# Fitting an antibody to an IDEAL domain protein

How can one antibody cover exposed hydrocarbon while satisfying the charges and amides around it? This site on an IDEAL domain protein from Bacillaceae poses that problem, mixing phenylalanine, leucine and methionine with arginine, aspartate, asparagine and glutamine.

Target sequence: MVKILLEYDLLIFQCCFKYTVFKFTNIDKTYYAAVVEMSDRGGEFEIIQSKVLNDLSDAKKYLLELNELNFRSDDIDELNESIHFLEE

Starting antibody Fv: VH: EVQLVQSGAEVKKPGESLKISCKGSGYNVLKLALGWVRQMPGKGLEWMGMIYWSLDFIYYSEKFKVQVTISADKSISTAYLQWSSLKASDTAMYYCARENKDLPNALDYWGQGTLVTVSS VL: DIVMTQTPLSLSVTPGQPASISCRSSQSLLDSKGKTFLHWYLQKPGQSPQLLIYEASNRFSGVPDRFSGSGSGTDFTLKISRVEAEDVGVYYCMQAIQASRTFGQGTKVEIK

Here is the predicted structure of the unmutated complex.
């Protein structure tokens, strides 16, 4: 079973950076995938980052650190708030 | 102290390959993108592309997208600009420059430049 | 890509006199957060370019207060209130609102 926990479009540089967090649940295990895609000026999306993680807190840490390293705080405040408040 | 140190001048013939380097120091290289700028003899500045180190994201100017390869070795804080087959029209000065995201994307520190001369 | 157009392309100034350089973009450089992605650089003879003004109007560290920038949207101006010999070089505007950054053609400033 796959559930989308986050779907957020960050619009910067006239590009769209699409952030998605998936929750995968099977009988024995739960996994999370954090995916960042980019589209330049409305073109097709390309995956630029993806990571599979064992728990939601690790997925949050991964995306928050990535955002802090690459973007201005003014551009990511709403996105980071959405990430902070993710629940299973 | 922030420094960007580029590799030395190159004299090459058409058809040869080349890889020039830019090493960053005095700051967290992963936090700031690094761009490449070309200046042909007697001409203005042309932005070629940049690398976002931790995002593993490289964005090229459309003009240069097929002509050069931008890469990096994060372990030694070094970015590269590479040609598989040089042309005489590649004769230029090449600068690396650090992007400061908080000066909204200004290029705040520049390397000393690498002069590439391509002639028969 | 955004086209950046500078005028004049060359400027000869008597020492101590003011100078003014215009930069026009083909699209607005103002983002939805109110930030302006227009920067000015000076390349002195034989040197690498250096950041002079960021975000249209803010002087970078160490830049003398005789340099000032103004403008918004698509029209920007760099002014030097009294040109000195050390101000000789080529001045470039650059937009950084698109991922594909672009420079203006440059304005060469000389002393006469």
């Amino acid at each position: 079973m796959v559930k989308i926990l986050l779907e957020y479009d960050l619009l910067i540089f006239q590009c769209c950076f699409k952030y998605t967090v998936f929750k995968f649940t099977n009988i024995d295990k739960t996994y999370y995938a954090a995916v960042v895609e980019m589209s330049d000026r409305g073109g097709e999306f390309e995956i630029i980052q993806s990571k599979v993680l064992n728990d939601l807190s690790d997925a949050k840490k991964y995306l928050l650190e990535l955002n802090e390293l690459n973007f201005r705080s003014d551009d990511i405040d709403e996105l980071n708030e959405s990430i902070h408040f993710l629940e299973e | 102290e922030v420094q960007l140190v580029q590799s030395g001048a190159e004299v090459k013939k058409p058809g040869e390959s080349l890889k020039i380097s830019c090493k960053g120091s005095g700051y967290n290289v992963l936090k700031l993108a690094l761009g490449w700028v070309r200046q042909m003899p007697g001409k203005g500045l042309e932005w070629m592309g940049m690398i976002y180190w931790s995002l593993d994201f490289i964005y090229y100017s459309e003009k240069f997208k097929v002509q050069v390869t931008i890469s990096a070795d994060k372990s030694i804080s070094t970015a590269y600009l590479q040609w598989s087959s040089l042309k005489a029209s590649d004769t230029a000065m090449y600068y690396c420059a650090r992007e400061n995201k908080d000066l909204p994307n200004a290029l705040d520190y520049w390397g000393q430049g690498t002069l590439v001369t391509v002639s028969s | 890509d955004i086209v950046m157009t500078q005028t004049p392309l060359s400027l000869s100034v008597t020492p101590g006199q003011p100078a003014s350089i215009s930069c026009r973009s083909s699209q607005s450089l103002l983002d939805s957060k109110g930030k302006t992605f227009l920067h000015w650089y000076l390349q002195k003879p034989g040197q690498s370019p250096q950041l002079l003004i960021y975000e249209a109007s803010n002087r970078f560290s160490g830049v003398p207060d005789r340099f000032s920038g103004s403008g918004s949207g698509t029209d920007f101006t760099l002014k030097i209130s009294r040109v000195e010999a050390e101000d000789v070089g080529v001045y470039y505007c650059m937009q950084a609102i698109q991922a594909s950054r672009t420079f203006g053609q440059g304005t060469k400033v000389e002393i006469k």

All structures and binding outcomes here are computed predictions, not measurements.

Antibody residues are marked heavy or light and numbered sequentially along each chain; unmarked residues belong to the target. Each candidate is built on and compared with the working design, the best so far. Changes carry forward only where stated.

## Heavy F57→R, light S100→D

What happens when arginine replaces heavy F57, which rests against M38 and I48, and aspartate replaces light S100, which grazes R41?

Prediction: Computed affinity falls sharply. The antibody cannot be placed reliably, so its new contacts are unknown. A charge probably suits the nonpolar M38 and I48 patch poorly, though either change could be responsible.

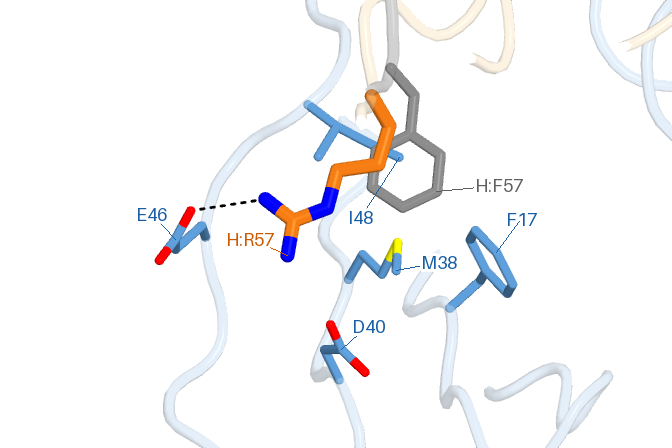
Heavy F57→R near F17, M38 and I48, with the old side chain gray, the new one orange and target residues blue. In every panel, a dashed line is a polar contact in that particular model; some don't hold up in repeat predictions, and the text doesn't count them.

## Heavy P104→S, heavy N105→S

Heavy P104 lies against R72, and heavy N105 against F13. What if both become serine?

Prediction: The pair is predicted to improve binding and enters the working design. Heavy S104 hydrogen-bonds to R72, while heavy S105 only brushes F13. Light R101 now meets F13, and heavy K101 bonds to the L69 backbone. The added hydrogen bonds may explain the gain.

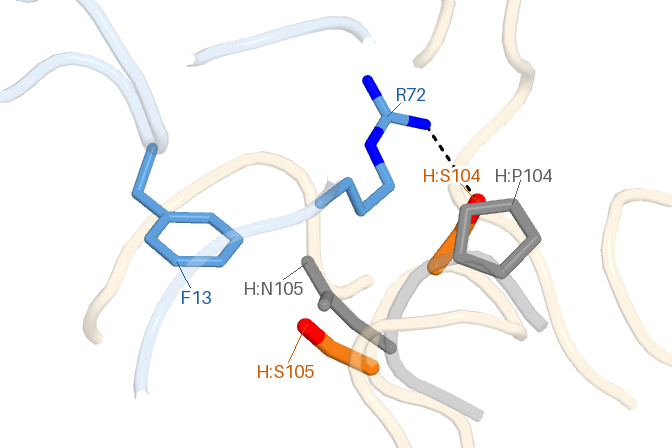
Heavy P104→S and N105→S beside target F13 and R72.

## Heavy K101→R, heavy S105→N

Heavy K101 bonds to the L69 backbone and touches N70 and F71; heavy S105 skims F13. How do arginine and asparagine, respectively, compare?

Prediction: Modelled affinity falls steeply. Heavy R101 bonds to the backbones of L69 and F71, heavy N105 still only skims F13, and light R101 leaves F13. These contacts do not explain so large a loss.

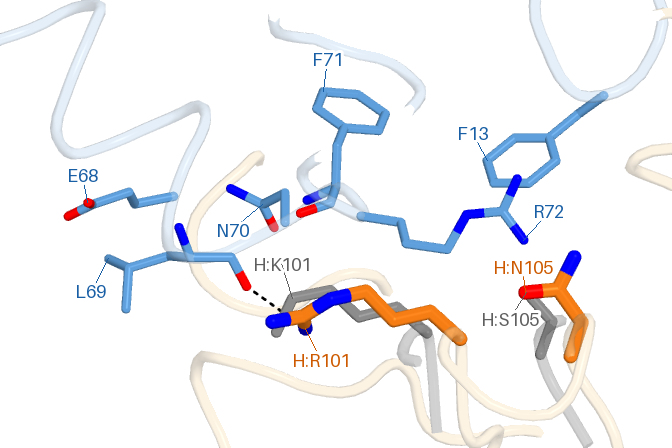
Heavy K101→R and S105→N with target F13, L69, F71 and R72.

## Light K33→E, light F37→W

Light K33 has faint contact with R72, D74 and D75, as light F37 does with F13 and R72. What do glutamate and tryptophan bring?

Prediction: They are predicted to impair binding. Light W37 leans on R72, but light E33 sits near the acidic D74 and D77. Repulsion plausibly outweighs the added packing.

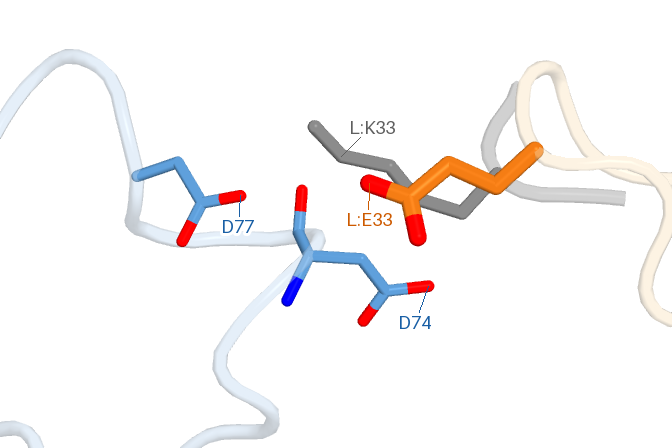
Light K33→E near D74 and D77, with the old binder overlaid on the new pose.

## Heavy S54→W, light I97→S

Heavy S54 touches L69 and hydrogen-bonds to N70 and, through its backbone, Q49. What if it becomes tryptophan while light I97, at the fringe of F13 and Q14, becomes serine?

Prediction: Expected affinity falls greatly, and no dependable arrangement emerges. Tryptophan may be too bulky for the serine's place, but there are no contacts to confirm this.

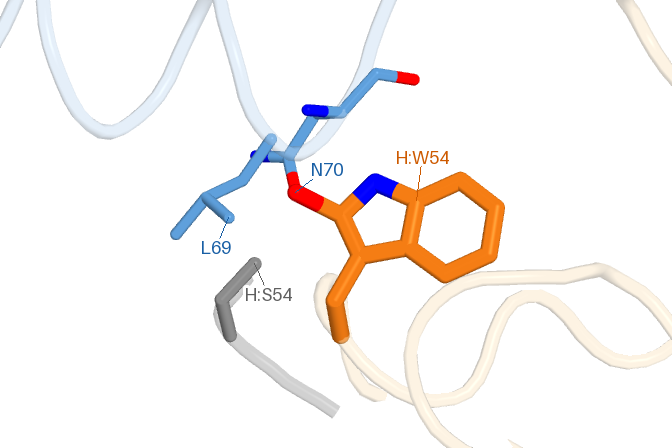
Heavy S54→W beside L69 and N70.

## Light K35→Y, light A99→L

Light K35 rests on R72, and light A99 shares a backbone hydrogen bond with F13. How do tyrosine and leucine fare in their places?

Prediction: Computed affinity rises, and both changes are kept. Light Y35 covers R72 and D74 and hydrogen-bonds to D74. Light L99 retains the backbone bond and nestles against F13 and C15. Fuller coverage of the surface probably helps.

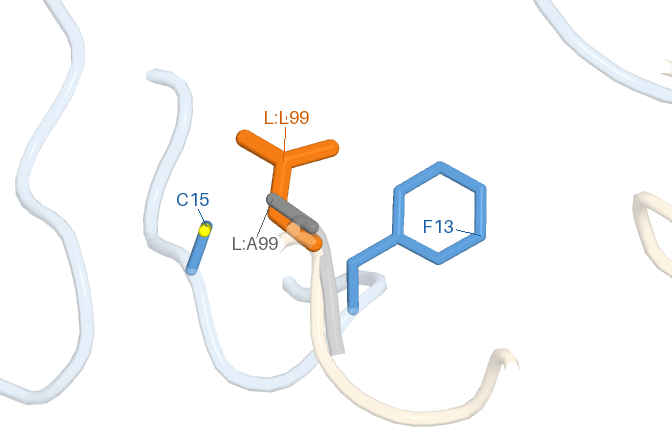
Light A99→L beside F13 and C15.

## Heavy S54→D, light F37→R

Heavy S54 contacts L69 and bonds to N70, while light F37 grazes F13 and R72. What follows from substituting aspartate and arginine?

Prediction: This candidate is predicted to impair binding severely. Heavy D54 scarcely reaches N70, and light R37 finds no lasting partner. Hydrogen bonds to N70, R41 and the L69 backbone disappear, likely contributing to the loss.

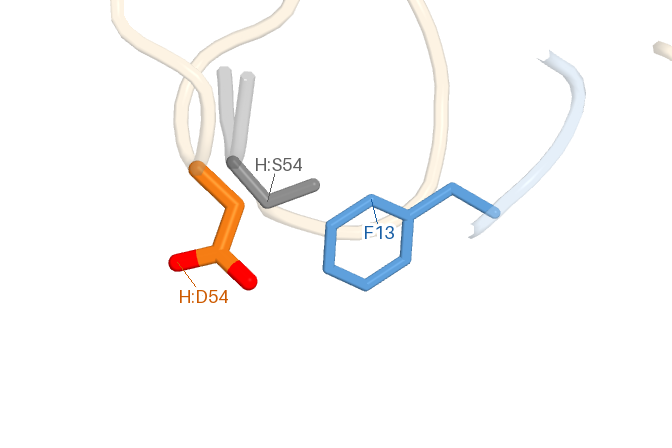
Heavy S54→D with F13, the old binder superimposed on the new pose.

## Heavy D56→S, light Y35→T

Heavy D56 brushes Q49; light Y35 covers R72 and bonds to D74. What if they shrink to serine and threonine?

Prediction: Modelled affinity falls. Heavy S56 remains peripheral, while light T35 bonds to R72 but gives up D74. Threonine seems too short to span both.

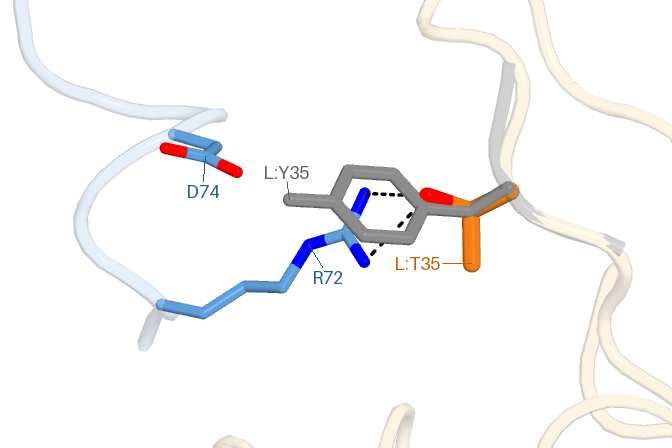
Light Y35→T beside R72 and D74.

## Heavy F57→Y, light L99→N

Heavy F57 sits against M38 and I48, and light L99 against F13 and C15. How do the more polar tyrosine and asparagine compare?

Prediction: The changes are predicted to impair binding. Both positions keep their partners, although heavy K101 loses its bond to L69. The cost may come from burying polar groups against nonpolar surfaces.

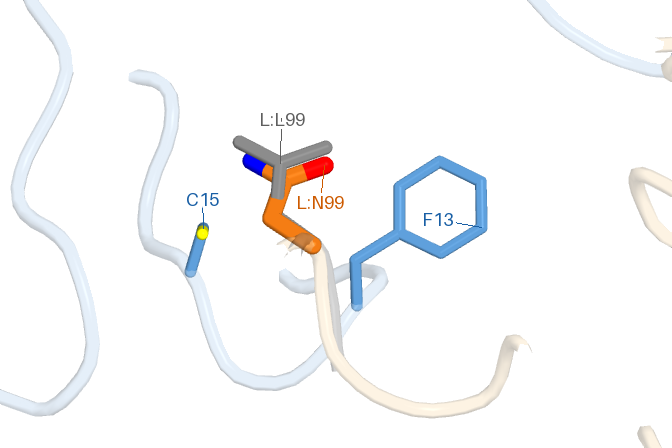
Light L99→N beside F13 and C15.

## Heavy L32→Y, heavy Y52→F

Heavy L32 only skims L69, as heavy Y52 does F13 and N70. What happens with tyrosine at the first position and phenylalanine at the second?

Prediction: Expected affinity rises, and the working design takes both. Heavy Y32 has no persistent target contact, heavy F52 just grazes N70, and heavy S54 moves off L69. The contacts leave the gain unexplained.

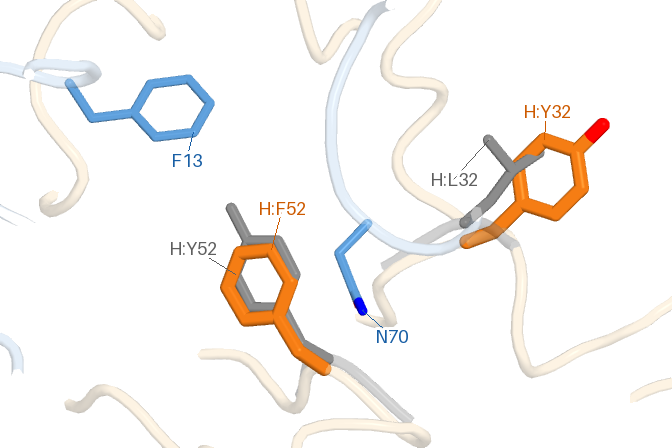
Heavy Y52→F and L32→Y with target F13 and N70.

## Light Q98→W, light R101→M

Light Q98 hydrogen-bonds to Q14 and R41, and light R101 leans on F13. What do tryptophan and methionine do here?

Prediction: A large fall in computed affinity follows. Light W98 touches F13, Q14 and R41 without hydrogen bonds, and light M101 makes no stable contact. Light D1 also loses its salt bridge to R41, and light Q27 its bond to Q14. Packing apparently cannot replace this polar network.

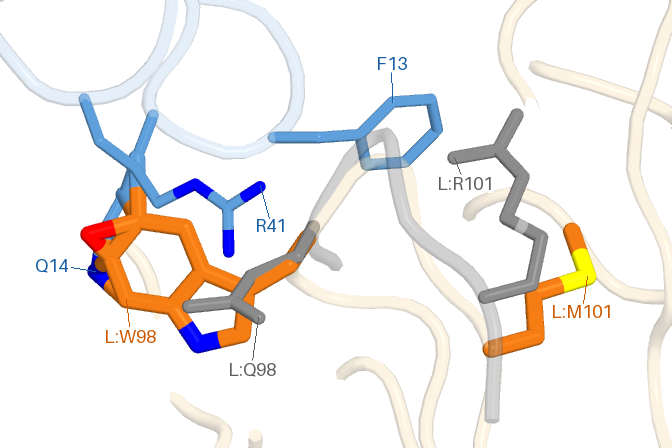
Light Q98→W and R101→M with target F13, Q14 and R41.

## Heavy S54→M, heavy Y59→K

Heavy S54 hydrogen-bonds to N70, and heavy Y59 to D40 and R41. What if methionine and lysine take over?

Prediction: Together they are predicted to impair binding greatly. Heavy M54 rests on L69 and heavy K59 forms a salt bridge with D40. Their predecessors' bonds to N70 and R41 vanish, and heavy L55 leaves I48, probably costing more than the new contacts repay.

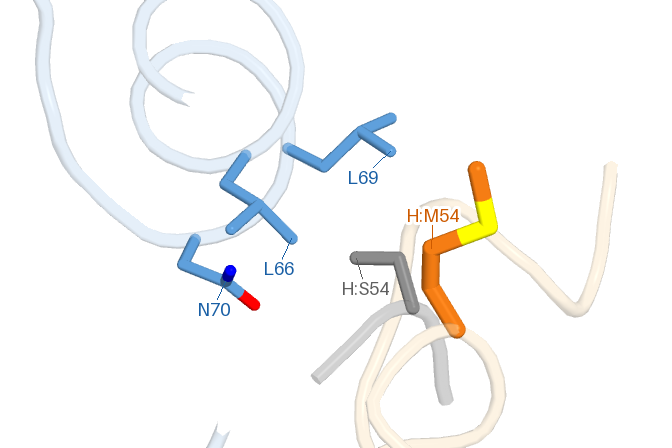
Heavy S54→M near L66, L69 and N70.

## Heavy S54→R, light F37→Y

How does the design respond when arginine replaces heavy S54, a partner of N70, and tyrosine replaces light F37, which brushes F13 and R72?

Prediction: Modelled affinity falls. Heavy R54 forms a salt bridge with E65 and lies along L66 and L69, while light Y37 bonds to R72. Losing serine's bond to N70 may outweigh these additions.

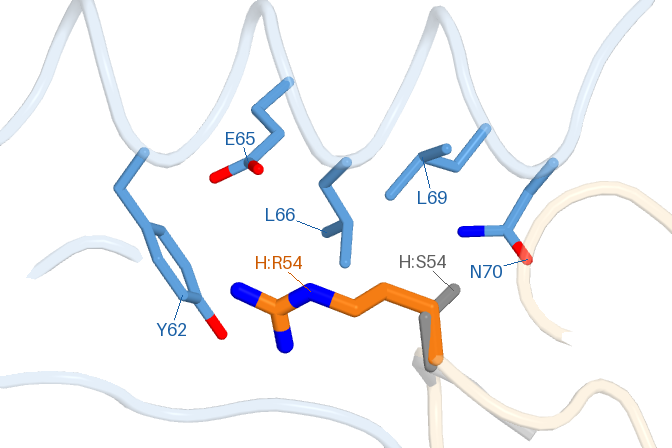
Heavy S54→R near E65, L66, L69 and N70.

## Light Y35→W, light Q98→F

Light Y35 spans R72 and D74, while light Q98 bonds to Q14 and R41. What comes of using tryptophan and phenylalanine instead?

Prediction: The pair is predicted to impair binding. Light W35 still touches R72 and bonds to D74, but light F98 merely rests on Q14. Its ring cannot supply glutamine's hydrogen bonds, a likely source of the loss.

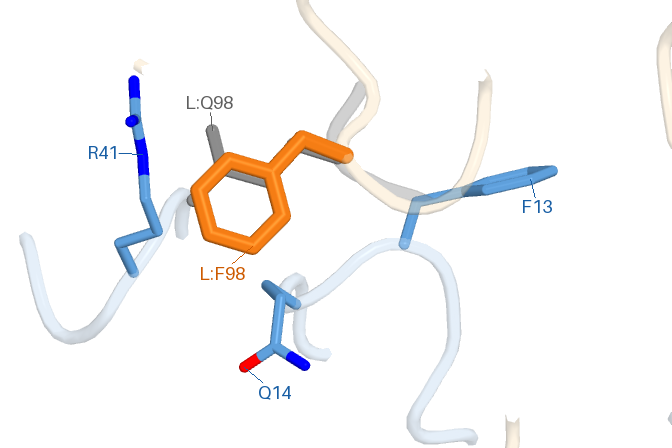
Light Q98→F with F13, Q14 and R41.

## Heavy L30→I, light Q98→N

Heavy L30 grazes L69 and N70, and light Q98 links Q14 with R41. How do their close relatives isoleucine and asparagine perform?

Prediction: Computed affinity falls. Heavy I30 settles against L69, while light N98 keeps the Q14 bond but loses R41. The shorter amide probably cannot reach both.

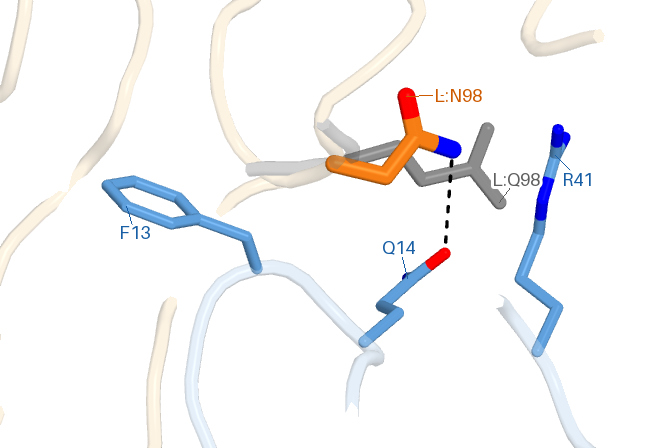
Light Q98→N with F13, Q14 and R41.

## Which design comes out best?

The best design combines heavy L32→Y, Y52→F, P104→S and N105→S with light K35→Y and A99→L. Its predicted affinity is far above that of the start, and its interface is modelled with confidence.

Final sequence: VH: EVQLVQSGAEVKKPGESLKISCKGSGYNVLKYALGWVRQMPGKGLEWMGMIFWSLDFIYYSEKFKVQVTISADKSISTAYLQWSSLKASDTAMYYCARENKDLSSALDYWGQGTLVTVSS VL: DIVMTQTPLSLSVTPGQPASISCRSSQSLLDSKGYTFLHWYLQKPGQSPQLLIYEASNRFSGVPDRFSGSGSGTDFTLKISRVEAEDVGVYYCMQAIQLSRTFGQGTKVEIK

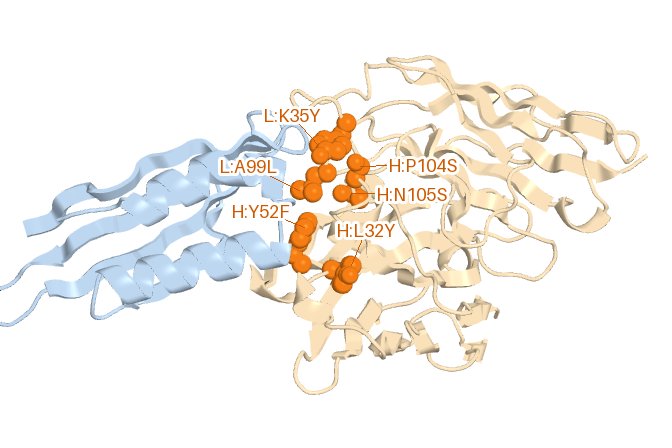
The whole final complex, with the target pale blue, the binder pale orange and side chains that differ from the start as orange spheres.

## What does this target want from a binder?

Because changes come in pairs, preferences at single positions are inferences. The predictions favor hydrophobic side chains on the nonpolar patches: heavy L55 against I48 and L66, heavy F57 against F17, M38 and I48, and light L99 against F13 and C15.

Around these, they favor hydrogen-bonding groups of suitable reach. Small hydroxyls at heavy S54 and heavy S104 meet N70 and R72, heavy K101 reaches the L69 backbone, and light Q98 bridges Q14 and R41. Tyrosine combines packing with hydrogen bonding at heavy Y59, by D40 and R41, and at light Y35, by R72 and D74. Acidic residues answer the target's arginines, with light D1 at R41 and both light D31 and light E55 at R72.

The predictions disfavor polar groups on the hydrophobic patches, added negative charge near D74 and D77, larger replacements for heavy S54, and aromatic or shorter replacements for light Q98.